Q: What is the target, and where does the binder sit?

A: It is a HEAT repeat domain-containing protein from Hymenobacter, or possibly one domain of it. The binder, a nanobody, is modelled against several helices and their neighbouring loops. All structures and outcomes here are computed rather than measured.

Q: The target sequence is: MKKQFLLLAFGLVLAGTAVAQTYQAPTGYTLKAAEDYARYNAQVIEAVNWLEATPPTKEAAQRQPTNQFLMQWMTGTPAVSVQLQEYTAEITAKDPNLLMLFLGGWSRYQLQHPETKDAVLLNTEAVKTVLKGYQAGGYKRNKKIESLIALNDKGTLTDWVKAQMKSKG

The starting nanobody is: QVQLQESGGGLVQAGGSLRLSCAASGSISSFSRMGWYRQAPGKQRELVAVILGWYPYYADSVKGRFTISRDNAKNTVYLQMDSLRPEDTAVYYCNARPRDDYTTFYWGQGTQVTVSS

Here is the predicted structure of the unmutated complex.
Amino acid sequence: MKKQFLLLAFGLVLAGTAVAQTYQAPTGYTLKAAEDYARYNAQVIEAVNWLEATPPTKEAAQRQPTNQFLMQWMTGTPAVSVQLQEYTAEITAKDPNLLMLFLGGWSRYQLQHPETKDAVLLNTEAVKTVLKGYQAGGYKRNKKIESLIALNDKGTLTDWVKAQMKSKG
Amino acid sequence: QVQLQESGGGLVQAGGSLRLSCAASGSISSFSRMGWYRQAPGKQRELVAVILGWYPYYADSVKGRFTISRDNAKNTVYLQMDSLRPEDTAVYYCNARPRDDYTTFYWGQGTQVTVSS
């Protein structure tokens, strides 16, 4: 009951093998018909969640194939229609990983809300994904993104997004 | 309506270069998605490269050898193909998606690229 009791309290921690469910990028996928794309909806959402939570300086072996899968899926799927605006270049052009977060956040939200046609909402959710991914760390300092984080904290990010879309039309 | 016309295919020796062009007509904004797919005999059609506004993306098999670019004034997208290999032999298709109608995909008729050893 003595040391074994302590091990029973934490014994599974000390003697146990931690079996982590490690994210793995999809491989061997086929994307030729519309039904092929829908088959991967869950994997798309998982991949975006992983990109958002994982600094680009970590797990590089998984990040490249993840980005490849997501880009191939997004270009051919009828389920989402990511639209880039001029402001998107201002916040993502310096780092392709930020663009992947934007594209991913849009696609994830639209998959989870397939009837949404609110362009301001879709742009805002894509931007929020960039902000959250940036805050997870591993990105070079980006003053534009930091200014948008401040707007989001004040509850004015959507108004900023609206203004960007109106100025470009 | 968007109409796509590819050009620039042909026969080239391994190690050579080709430049594909895709002229788009109709209402395509500078932020429309445009890209290139290819299909070799007996294989599935695969994404080669896509440009989303200003950002180019490449399949791993062509990264570093192919360059996609767009000329908005001419409504034309290009695929510069360098260091060509026999496995690049395929029909290359231009593809475009309207900005305001994501359920519609426009395809060109394709242009043959043949890389001889």

Numbering is sequential along each chain, with no antibody scheme. How does the interface begin?

A: The binder's CDR2 loop covers a hydrophobic patch around target Met71, Leu84 and Leu99. CDR1 reaches target Thr75, and CDR3 follows the target from Gly76 to Gln83. Each design is made from, and compared with, the best so far, called the reference.

Q: Take R97I/F105Q in CDR3. Arg97 hydrogen-bonds to the target backbone at Thr77 and Val80, and Phe105 rests on target Gly76 and Pro78. Does this design gain or lose affinity?

A: It is predicted to lose a great deal, and no reliable binding pose emerges. Isoleucine cannot make arginine's hydrogen bonds and glutamine lacks the flat ring, so either could be responsible.

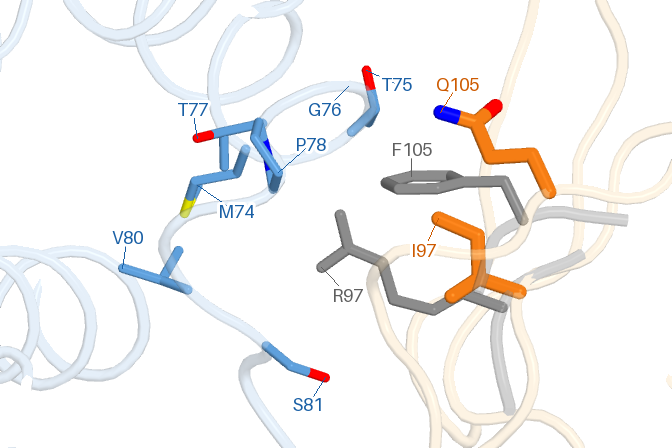
R97I/F105Q near target Gly76, Thr77, Pro78 and Val80, with old side chains gray, new ones orange and target residues blue. In every panel, a dashed line is a polar contact in that particular model; the discussion ignores those that don't recur across predictions.

Q: R33Q/G53A/Y55K/Y57P spans CDR1 and CDR2. Arg33 bonds to target Thr75, Gly53 has no steady partner, and the tyrosines touch target Leu99 and Met71. Is it an improvement?

A: No, it is a large predicted step backward, with no dependable placement. Stripping two rings from a hydrophobic patch may contribute.

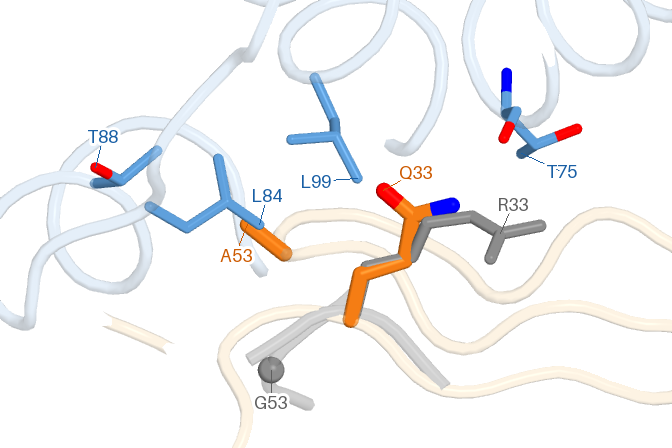
R33Q/G53A laid onto the earlier pose, near target Thr75 and Leu84.

Q: How does R33N/L52I fare? Arg33 bonds to the backbone of target Thr75, and Leu52 in CDR2 touches target Met71, Leu84 and Leu103.

A: It fares better in the prediction and becomes the reference. Asn33 only grazes target Thr75, while Ile52 meets Thr75 and Leu84. Binder Trp54 gains contact with target Thr88 and a hydrogen bond to the Gln85 backbone. CDR2 may be better seated, though neither mutation can be credited alone.

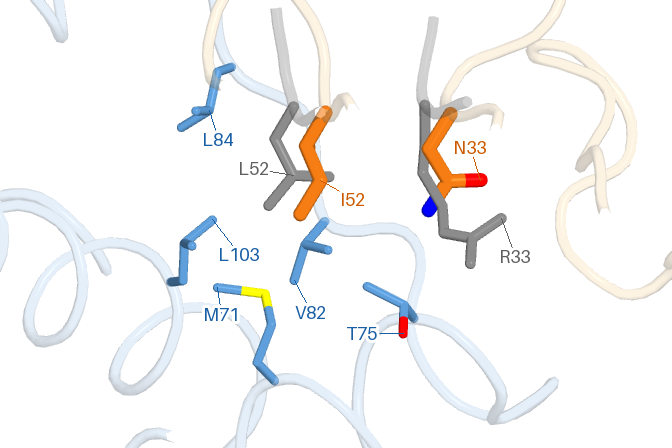
R33N/L52I beside target Met71, Thr75, Leu84 and Leu103.

Q: Besides that bond, Trp54 lies against target Leu84, Thr88, Ala89 and Leu99. Does W54T gain or lose affinity?

A: Predicted affinity falls sharply, and the pose becomes uncertain. Threonine is probably too small to cover that surface in this arrangement.

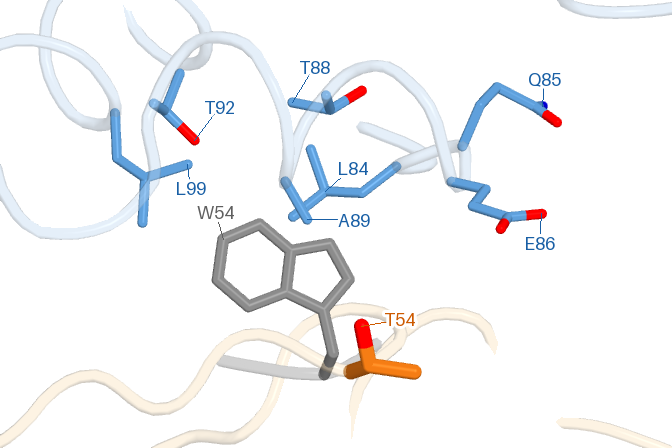
W54T beside target Leu84, Gln85, Thr88 and Ala89.

Q: Is S32R/Y57F/Y102K/F105M an improvement? Ser32 in CDR1 brushes target Gln83, and Tyr57 touches target Met71. In CDR3, Tyr102 meets target Pro78, Val80, Ser81 and Gln110, while Phe105 covers target Gly76 to Pro78.

A: No, it is a predicted step backward. Arg32 bonds to the target backbone at Met74 and Val80, Phe57 adds target Leu99 and Met100, and Met105 meets target Thr75 and Gly76. However, Lys102 sits near target Lys117, and binder Trp54 loses its Gln85 bond. Charge repulsion and that loss may outweigh the gains.

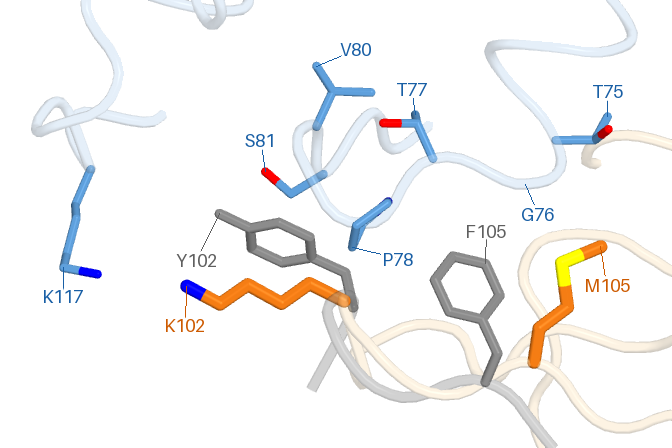
Y102K/F105M near target Gly76, Pro78 and Lys117.

Q: Ile52 sits against target Thr75 and Leu84. How does I52Y fare?

A: Far worse, by prediction. Tyr52 bonds to the backbone of target Val82 and touches Leu84 and Leu103, but binder Trp54 loses its Gln85 bond. The bulky ring may win its contacts by displacing the loop.

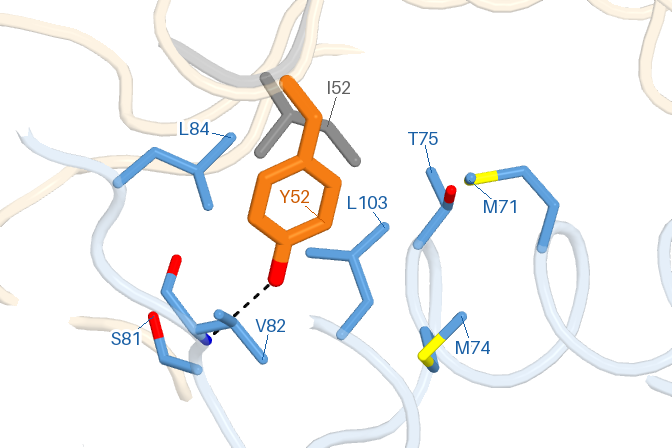
I52Y among target Val82, Leu84 and Leu103.

Q: Y57Q/Y102L replaces the tyrosines on target Met71 and the target's Pro78 loop. Does it gain or lose affinity?

A: It is expected to lose heavily, and finds no convincing pose. Aromatic packing probably matters at one or both positions.

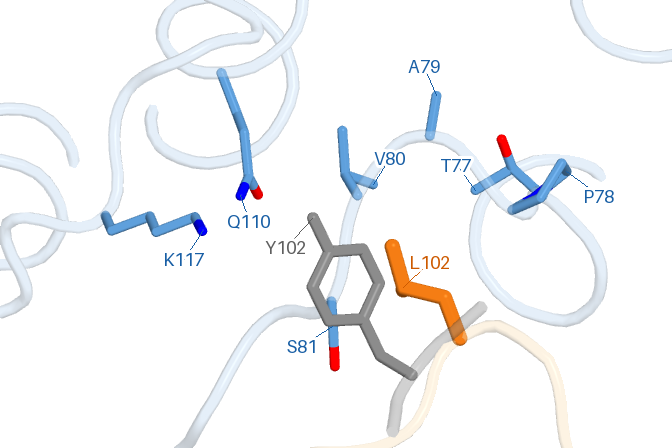
Y102L beside target Pro78, Val80, Ser81 and Gln110.

Q: Is Y55R/Y57I/R97W/T103V an improvement? The tyrosines cover target Leu84, Leu99 and Met71, Arg97 bonds to the target loop, and Thr103 in CDR3 skims target Pro78.

A: No, the prediction is a long step backward, with the placement unresolved. Losing Arg97's bonds is one plausible cause among several.

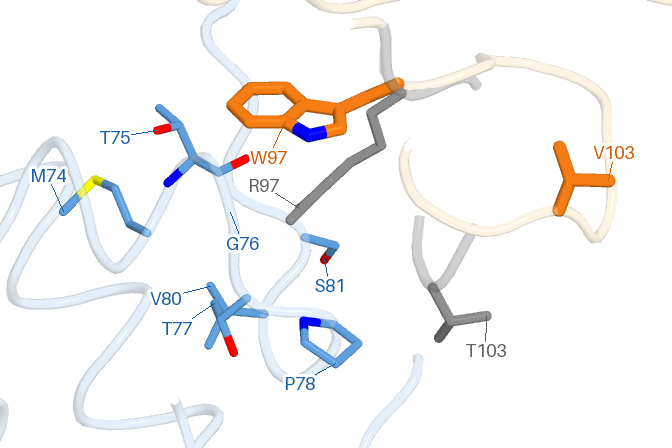
R97W/T103V laid onto the earlier pose, near target Thr77, Pro78 and Val80.

Q: Phe105 lies across target Gly76, Thr77 and Pro78. How does F105L fare?

A: About equally in the prediction, so the reference stays. Leu105 keeps only target Gly76, suggesting that the ring's wider contact is dispensable.

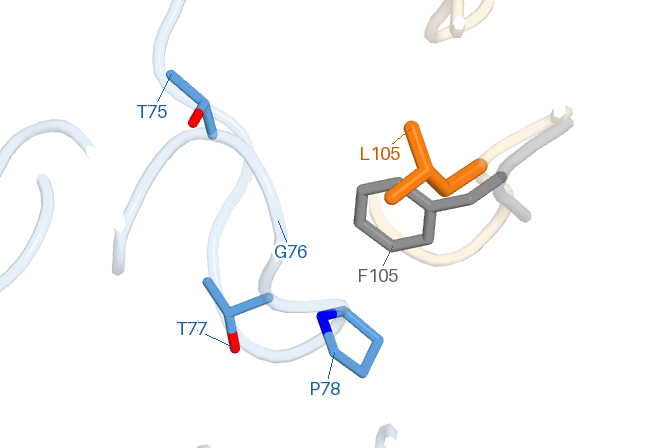
F105L beside target Gly76, Thr77 and Pro78.

Q: W54Y changes the ring that bonds to target Gln85 and covers Leu84, Thr88, Ala89 and Leu99. Does affinity rise or fall?

A: Predicted affinity falls. Tyr54 keeps target Leu84 and Ala89 and bonds to the Ala89 backbone instead. The smaller ring seems only a partial substitute.

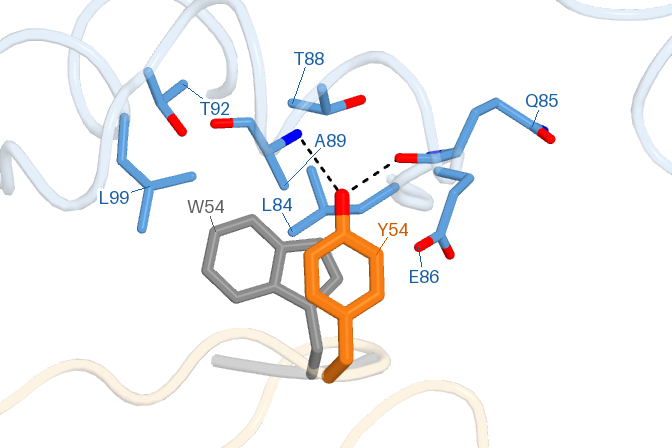
W54Y beside target Leu84, Gln85 and Ala89.

Q: Is I52V, which shortens the side chain on target Thr75 and Leu84, an improvement?

A: No, it is a large predicted setback. Val52 scarcely reaches the target, and binder Trp54 loses its Gln85 bond and Leu99 contact. With tyrosine also unfavourable, this position appears to need a close fit.

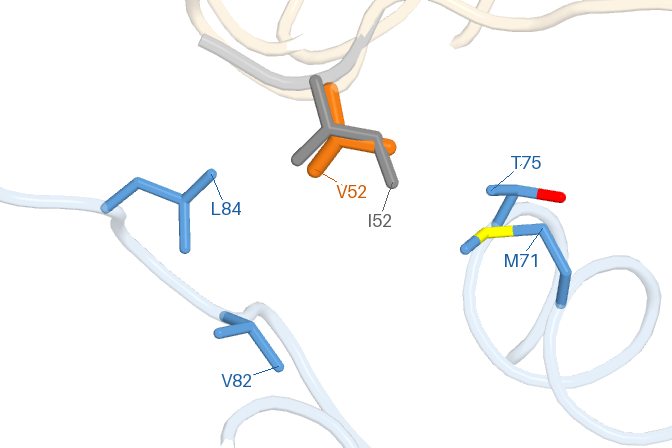
I52V near target Met71, Thr75 and Leu84.

Q: Ile28 in CDR1 has no steady target contact. How does I28L fare?

A: It is predicted to fare better and becomes the reference. Leu28 has no steady contact either, but binder Ser32 now packs against target Gln83, binder Arg99 bonds to that glutamine, and framework Gln44 bonds to the backbone of target Leu31. Any effect is presumably indirect; the contacts do not show how it arises.

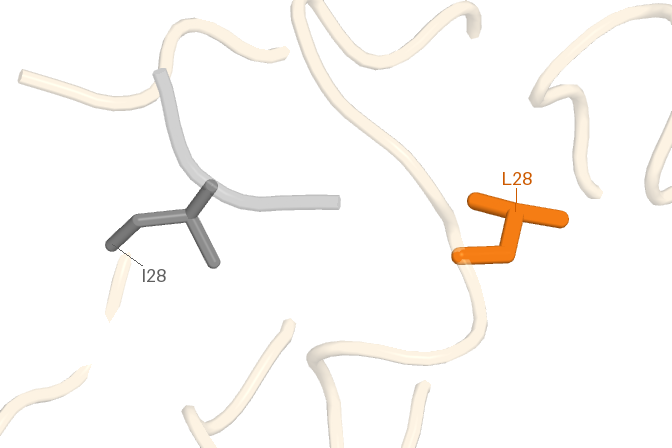
I28L, with the old binder laid onto the new pose and no target residue close enough to draw.

Q: In S32T/N33R/I52E/W54Y, Ser32 touches target Gln83, Asn33 has no steady partner, Ile52 meets target Leu84, and Trp54 bonds to target Gln85 and Thr88. Does the design gain or lose affinity?

A: It loses much of its predicted affinity and has no trustworthy pose. A charge beside target Leu84 is probably costly, and W54Y was already unfavourable alone.

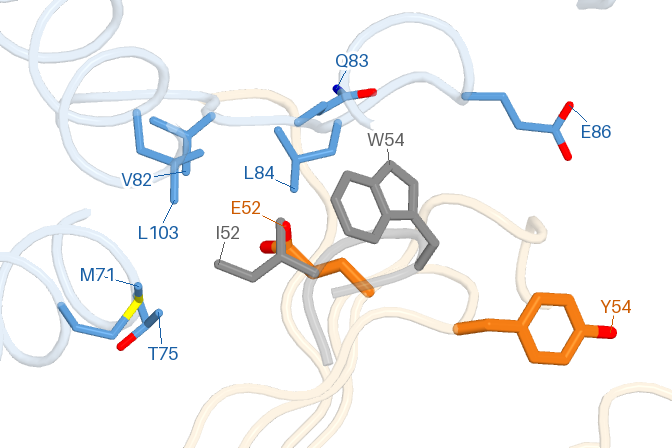
I52E/W54Y laid onto the earlier pose, near target Met71, Leu84 and Leu103.

Q: Is Y55P/Y57R/R99F/F105H an improvement? The tyrosines cover the hydrophobic patch, Arg99 bonds to target Gln83, and Phe105 spans target Gly76 to Pro78.

A: No, it is computed to be much worse, without a clear pose. Proline may distort CDR2 while both rings and a hydrogen-bonding side chain disappear, but these effects cannot be separated.

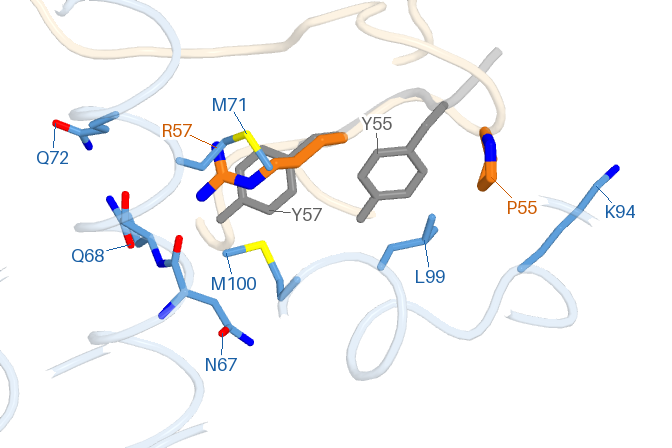
Y55P/Y57R laid onto the earlier pose, near target Met71 and Leu99.

Q: How does W54T/Y57W/T103S/F105L fare? Trp54 holds the surface around target Gln85 and Thr88, Tyr57 touches target Met71, and Thr103 and Phe105 both meet target Pro78.

A: It fares better in the prediction and becomes the reference. The pose shifts: Thr54 has no steady contact, Trp57 spans target Gln68 and Met71, and Ser103 and Leu105 touch only lightly. Binder Asn33 gains a bond to the backbone of target Thr75, while framework Tyr37 loses its bond to that residue. The shift may explain why W54T is now tolerated, but no single mutation can take the credit.

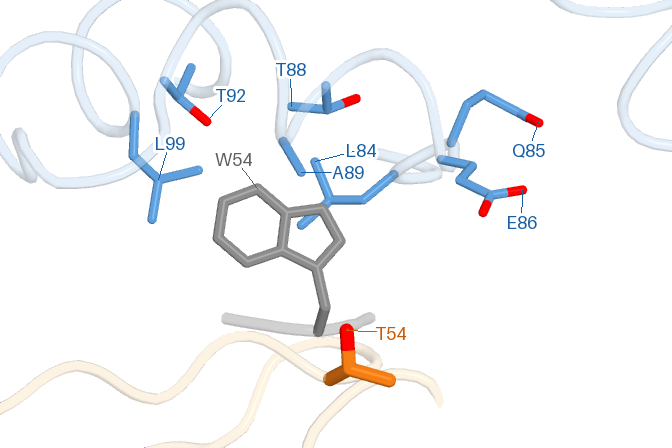
W54T near target Leu84, Thr88, Ala89 and Leu99.

Q: Which design is best overall?

A: That one, carrying I28L/R33N/L52I/W54T/Y57W/T103S/F105L. It is predicted to bind far better than the start, with a confidently modelled interface. Its sequence is: QVQLQESGGGLVQAGGSLRLSCAASGSLSSFSNMGWYRQAPGKQRELVAVIIGTYPWYADSVKGRFTISRDNAKNTVYLQMDSLRPEDTAVYYCNARPRDDYSTLYWGQGTQVTVSS

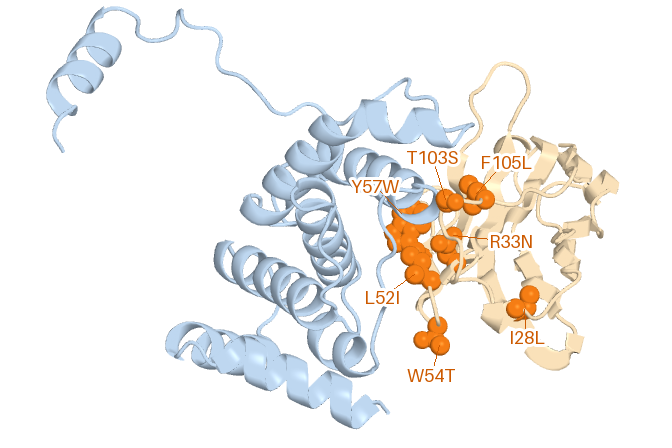
The final complex, with the target pale blue, the binder pale orange and side chains that differ from the start as orange spheres.

Q: What does this target want from a binder?

A: The predictions favour hydrophobic cover for target Met71, Leu84 and Leu99, using isoleucine at binder position 52 and aromatic rings at 55 and 57. Along the target's Thr75 to Ser81 stretch, they favour binder Asn33 and Arg97 for backbone hydrogen bonds and Tyr102 for packing. Of these positions, only 52 was varied alone. Binder position 105 accepts leucine, and 28 prefers it to isoleucine.

They disfavour tyrosine or valine at 52 and, less certainly, replacing Arg97, putting charges on the hydrophobic patch or placing lysine near target Lys117. Shrinking binder Trp54 alone is also unfavourable: it becomes dispensable only alongside other mutations, in a shifted pose.